Designing a nanobody against a Bacillus AsnC/Lrp ligand binding domain

A negatively charged glutamate projected from a helix at the binding site, along from a pair of leucines. The target was an AsnC/Lrp ligand binding domain-containing transcription regulator from Bacillus. Every binding outcome here is a prediction from a modelled interface, and no structure was measured.

Target sequence: MKNTVIQTKSAHMIGTENSVKETTTNSLQAILEIKVKEGQYQEFMGCILLETNIEFCYRVTGKTDFIAKIIIADLKELEEFVDNYSSVAQIVSNLIIFKTNTNFDLAEN

Starting nanobody, numbered sequentially along the chain: QLQLVESGGGLVQAGGSMRLSCAASGTISVYHWGWHRQAPGKQRELVARISDDGTYYDDSVKGRFTISRDNTKNTVYLQMNSLKVEDTAVYYCAAVVAVDPDGTLWVAYWGQGTQVTVSS

Predicted structure:
Amino acid sequence: MKNTVIQTKSAHMIGTENSVKETTTNSLQAILEIKVKEGQYQEFMGCILLETNIEFCYRVTGKTDFIAKIIIADLKELEEFVDNYSSVAQIVSNLIIFKTNTNFDLAEN
Amino acid sequence: QLQLVESGGGLVQAGGSMRLSCAASGTISVYHWGWHRQAPGKQRELVARISDDGTYYDDSVKGRFTISRDNTKNTVYLQMNSLKVEDTAVYYCAAVVAVDPDGTLWVAYWGQGTQVTVSS
């Protein structure tokens, strides 16, 4: 199975590169483990690409079909998101507690 | 390549109605349409979505807004009734298509946006 990265083609639609300012400090972030229900791949893809608060969504190997990152205002919004997808996917959400600010020098001297 | 052309925006009094239209150029059939909006200083949000499997509406517009489409014209519509000042935003249409025959690569195309201003 090929690994496919979901991409948004219209650069004009994302806010400028500086849109991640203070609003992200008052929000929650979660990693979503997404298992698409049988026969629902096209519907899932159509829905997820219209979401504006998904930072990334990768097709992955293993037990889940996609790994995604969502930015939401609170836990109620996360629950509503998961419920809205319940007909097309099983979603396990993993709330991000904090992000380690480790710099991995993969391409520099 | 798909281009989207929005029309129908403008100024309207609170309580009024407005209809937005968005037509896709070309012969590619659109599977999923969306209407999004972005108010000043806010992030873009999904307002409504339509596909063969049904419709979705954000809770803030349920009962007031209706998304519909005409597949023969490759066009999506948003009927907005009982408009409120908080509906003031730039409204964008979006179209999602599979760009490969196997349906493994999916792309969302976006319109340039149309301003809707609701005055009190």

Initially, binder His32 and Ser51 hydrogen-bonded to that glutamate, Glu43. Binder His36, Val96 and Trp106 covered target Leu49 and Leu50, while binder Arg49 formed a salt bridge with target Glu51. Each step altered the incumbent, the best nanobody so far.

Step 1 combined Asp53→Ala in CDR2 with Val99→Leu in CDR3, and the modelled interaction got stronger. Binder Asp53 had held a negative charge beside target Glu43. Alanine kept the contact without the charge, plausibly relieving repulsion. Position 99 made no lasting contact either way, but the pose shifted and neither replacement was isolated. Both were carried forward.

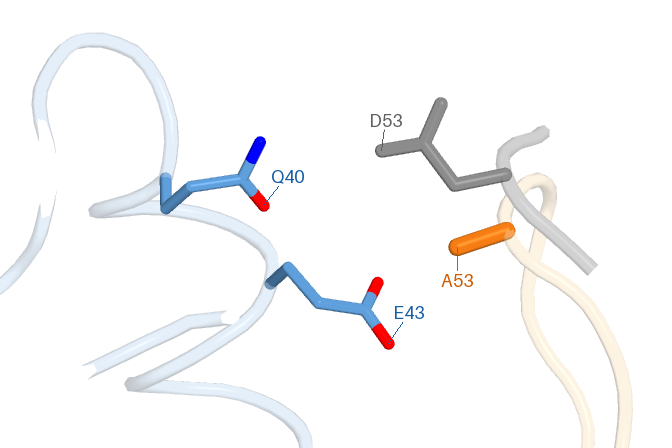
Asp53→Ala near target Gln40 and Glu43, with the old side chain gray, the new one orange and target residues blue. Here and below, any dashes link polar atoms that lie close in one sampled model; the text counts only contacts that most of the models share.

Step 2, Arg49→Phe in CDR2, brought a large predicted loss and was discarded. Arginine had lain against target Cys47 and Leu50 while pairing with Glu51. Phenylalanine cannot form that salt bridge, a possible cause, although the variant could not be placed reliably.

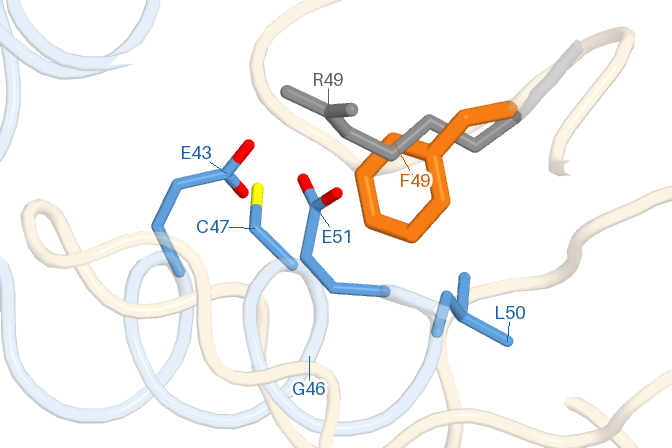
Arg49→Phe, laid onto the earlier pose, with target Cys47, Leu50 and Glu51.

With Ser51→Asn in CDR2, step 3 was predicted to bind far more weakly. Asparagine kept the hydrogen bond to target Glu43, but binder His32 lost its own, and binder Trp106 left target Leu49. The larger side chain may have unsettled its neighbours. Serine stayed.

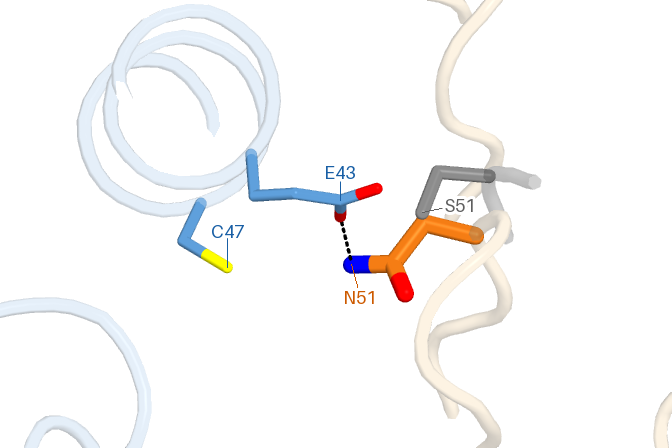
Ser51→Asn beside target Glu43 and Cys47.

Step 4 paired Arg49→Tyr with Val107→Ile in CDR3, giving a much poorer predicted binder that was dropped. Valine had only grazed target Thr4, Val5, Ile6 and Leu49. An aromatic ring again removed the charge facing target Glu51, but with two replacements and no dependable pose, the cause remained uncertain.

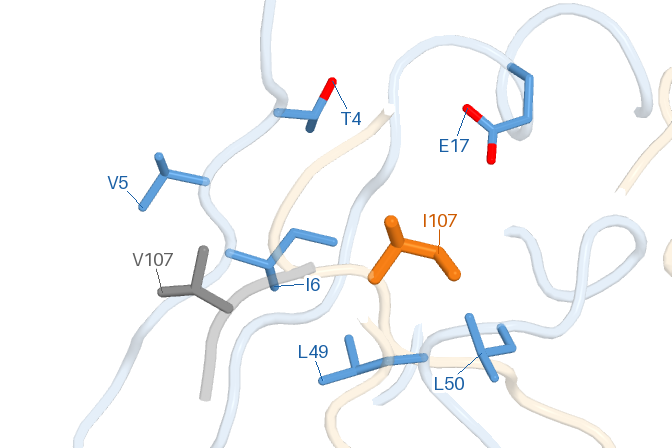
Val107→Ile, overlaid on the earlier pose, with target Thr4, Val5, Ile6 and Leu49.

Ala53→Asn, in step 5, left predicted binding about the same. Asparagine added a hydrogen bond to target Glu43 as the pose shifted. Such a bond may barely repay the cost of taking polar groups out of water. The incumbent kept alanine.

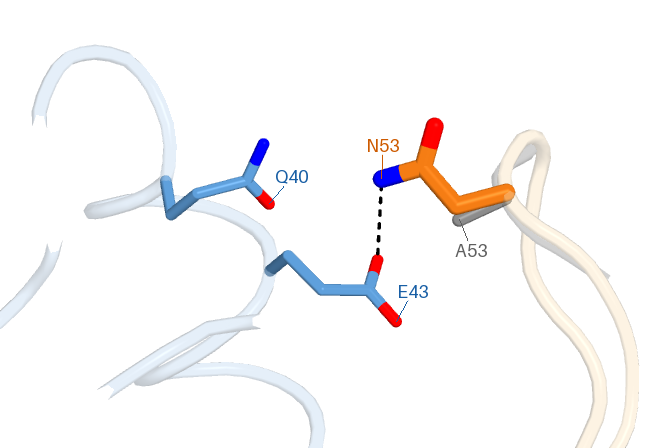
Ala53→Asn near target Gln40 and Glu43.

Step 6, Tyr31→Phe in CDR1, made no appreciable predicted difference and was not adopted. Either ring rested against target Gln42, suggesting that the tyrosine hydroxyl contributed little.

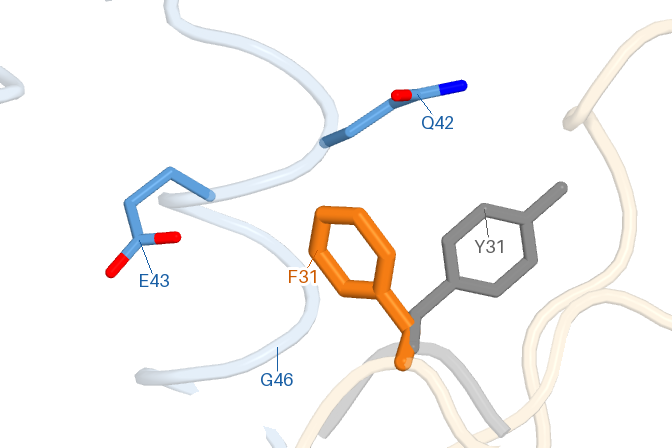
Tyr31→Phe with target Gln42, Glu43 and Gly46.

Step 7 introduced Ala108→Leu in CDR3, which was predicted to bind more tightly and became the incumbent. Alanine had only brushed target Thr4 and Leu49, whereas leucine's backbone hydrogen-bonded to that of Thr4. In the shifted pose, binder Arg44 left target Thr52, the backbone of binder Leu46 bonded to Thr52, and binder Arg49 bonded to target Asn84. A leucine side chain cannot hydrogen-bond, so it probably helped by changing how the nanobody sat.

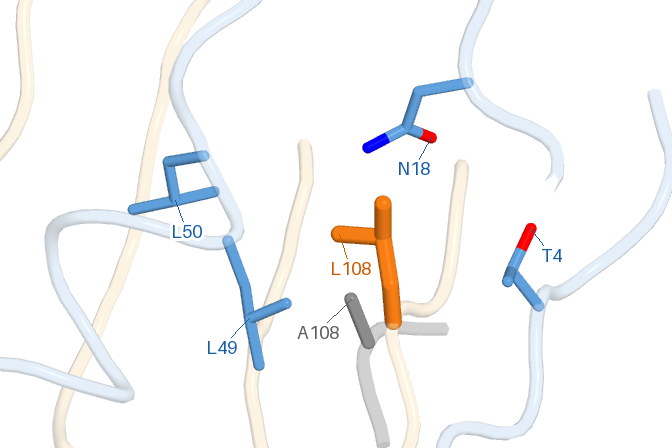
Ala108→Leu with target Thr4, Leu49 and Leu50.

In step 8, Ser51→Lys together with Gly103→Met in CDR3 made the modelled interaction much weaker. Lysine touched target Glu43 but formed no salt bridge in place of serine's hydrogen bond. Methionine met target Gln42, while glycine's backbone bond to target Thr8 disappeared, as did the bonds to target Thr52 and Asn84. Added bulk at either position could have been responsible, and neither replacement was kept.

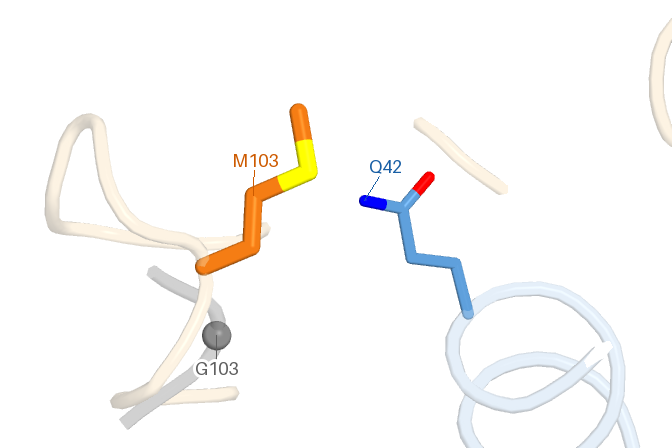
Gly103→Met beside target Gln42.

Step 9 tried Arg49→Val with Ala53→Lys, a predicted loss that left the incumbent standing. Valine still reached target Leu50 but gave up arginine's contacts with Cys47, Glu51 and Asn84. Lysine hydrogen-bonded to target Gln40 and touched Glu43 without forming a salt bridge, which apparently did not compensate.

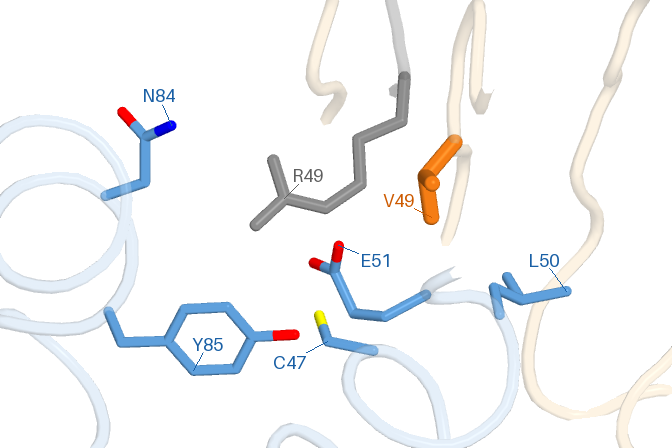
Arg49→Val with target Cys47, Leu50, Glu51 and Asn84.

His32→Lys in CDR1 and Leu108→Gln made step 10 a far poorer predicted binder, and both were rejected. Lysine turned histidine's hydrogen bond with target Glu43 into a salt bridge, but binder Ser51 lost its bond to that glutamate. Glutamine bonded to the backbone of target Leu49, and the bonds to target Thr4, Thr52 and Asn84 vanished. The new polar contacts seemingly counted for less than the network they displaced.

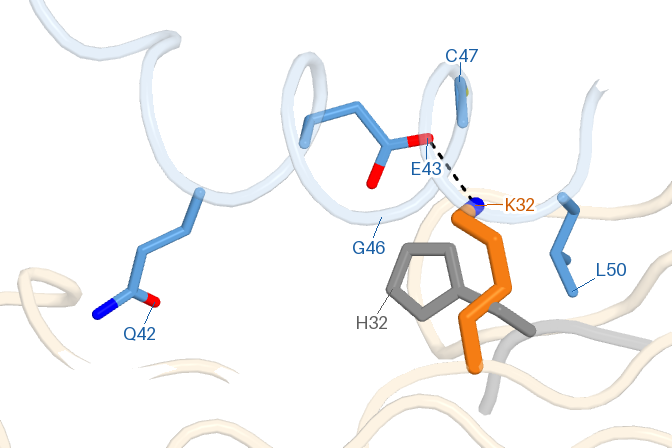
His32→Lys with target Glu43, Gly46, Cys47 and Leu50.

Step 11 joined His32→Arg to Thr104→His in CDR3, for a large predicted loss. In the incumbent, which stayed, His32 bonded to target Glu43 and lay against Gly46, and Thr104 paired backbones with target Thr8. A long, charged side chain might fit poorly at position 32, as step 10 also hinted, but no trustworthy pose was available to check this.

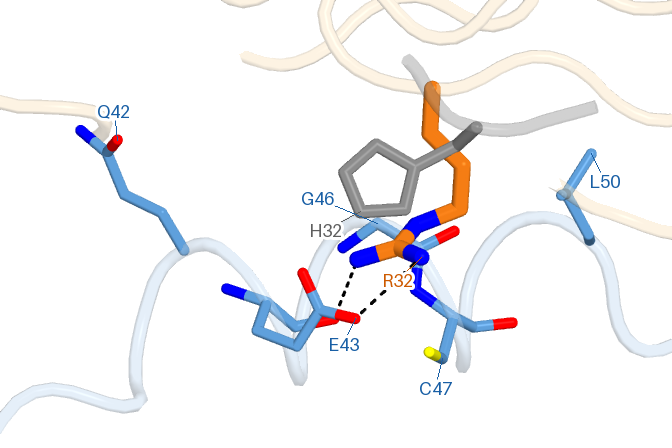
His32→Arg near target Gln42, Glu43 and Gly46.

Step 12 applied Ala53→Asp and Leu108→Ala, and the modelled interaction got weaker. Restoring these starting residues put a negative charge back beside target Glu43 and removed the bonds to target Thr4, Thr52 and Asn84. This agreed with steps 1 and 7 without separating the two effects. The binder retained Ala53 and Leu108.

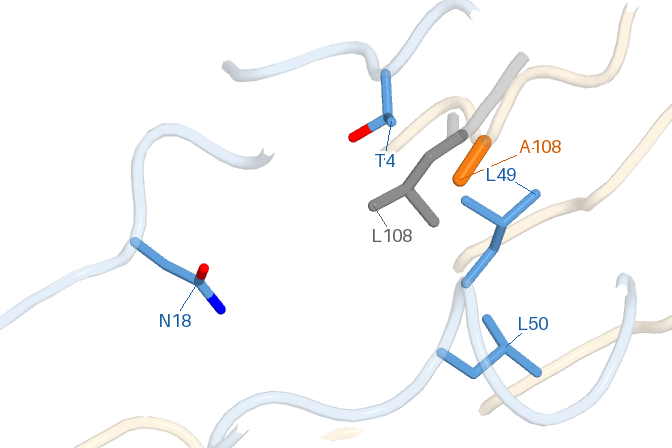
Leu108→Ala with target Thr4, Leu49 and Leu50.

Step 13, Tyr31→Ser with Ser51→Gly, produced a predicted gain, and both entered the incumbent. Binder Tyr31 no longer touched the target consistently, nor did the serine replacing it. Glycine gave up the hydrogen bond to target Glu43, and binder Arg49 lost its bond to target Asn84. The contacts did not explain the gain, although limited room at position 51 would also fit the earlier results with asparagine and lysine.

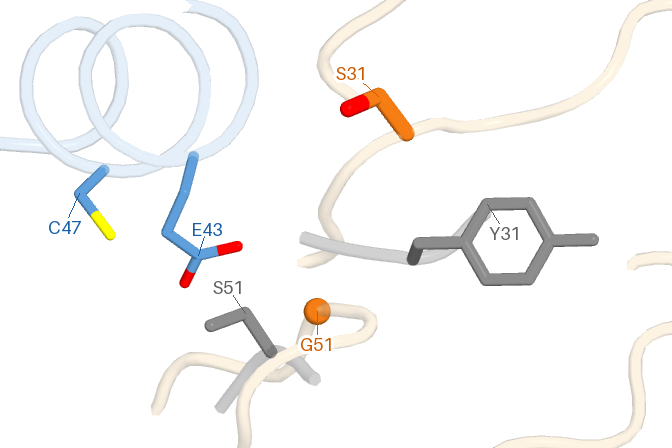
Ser51→Gly and Tyr31→Ser with target Glu43 and Cys47.

After Thr104→Glu in step 14, predicted binding was essentially unchanged. Threonine by then touched target Lys2 and paired backbones with Thr4. Glutamate instead paired backbones with target Thr8 and formed a salt bridge with Lys9, apparently an even trade. Threonine remained.

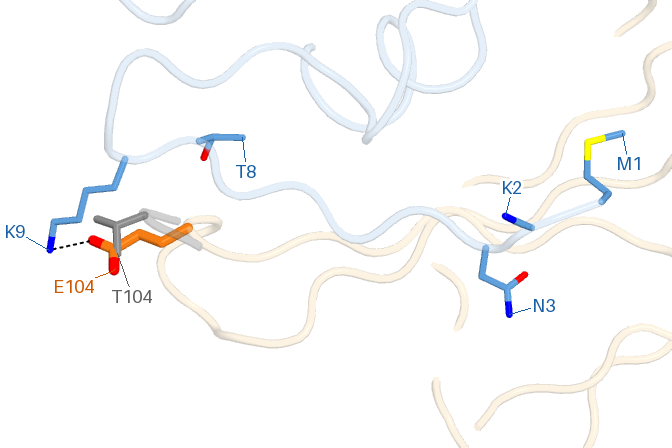
Thr104→Glu with target Lys2, Thr8 and Lys9.

Step 15 combined Arg49→Phe with Asp52→Gly in CDR2 and was predicted to bind more weakly. Phenylalanine preserved the packing against target Cys47 and Leu50 but not the salt bridge with Glu51. Binder Asp52 had scarcely reached target Glu43, whereas the backbones of binder Gly52 and Ala53 both bonded to it. The missing charge pair may have outweighed these additions, and the variant was set aside.

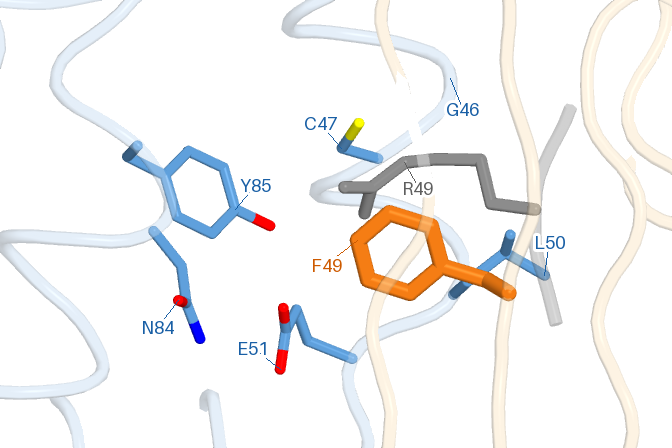
Arg49→Phe with target Cys47, Leu50, Glu51 and Asn84.

Leu99→Trp, in step 16, left the modelled interaction about level and was not retained. Neither side chain held a persistent contact, so the larger ring presumably had little to offer. The pose shifted, and binder Trp106 lost its backbone bond to target Ile6 at no evident net cost.

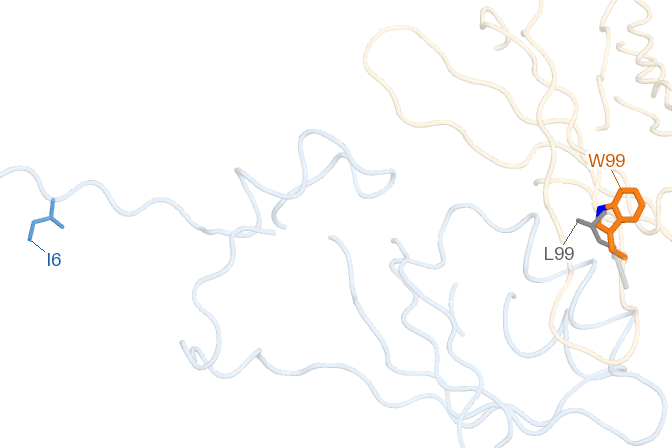
Leu99→Trp with target Ile6.

The best design overall came from step 13 and carried Tyr31→Ser, Ser51→Gly, Asp53→Ala, Val99→Leu and Ala108→Leu. It was a far better predicted binder than the starting nanobody, with an interface modelled at moderate confidence.

Final sequence: QLQLVESGGGLVQAGGSMRLSCAASGTISVSHWGWHRQAPGKQRELVARIGDAGTYYDDSVKGRFTISRDNTKNTVYLQMNSLKVEDTAVYYCAAVVALDPDGTLWVLYWGQGTQVTVSS

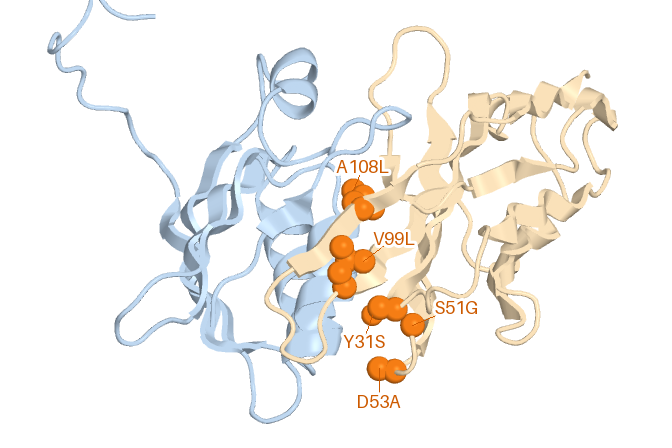
The whole final complex, with the target pale blue, the binder pale orange and side chains that differ from the start as orange spheres.

The predictions favored arginine at binder position 49, where it both packed against target Cys47 and Leu50 and paired with Glu51. Every variant lacking it fared worse. Around target Glu43 they favored histidine at binder position 32, a very small residue at 51 and a neutral one, alanine or asparagine, at 53. Aspartate at 53 and lysine or arginine around this glutamate looked best avoided, though all were tested alongside other replacements.

In the final model, binder His36, Val96 and Trp106 covered the target's leucine pair, with the tryptophan also reaching Gln42 and Met45, although none of the three was varied. Binder Thr104 and Trp106 made backbone bonds to the target strand carrying Thr4 and Ile6. In the same loop, the predictions preferred leucine to alanine at position 108, the only gain traced to a single replacement.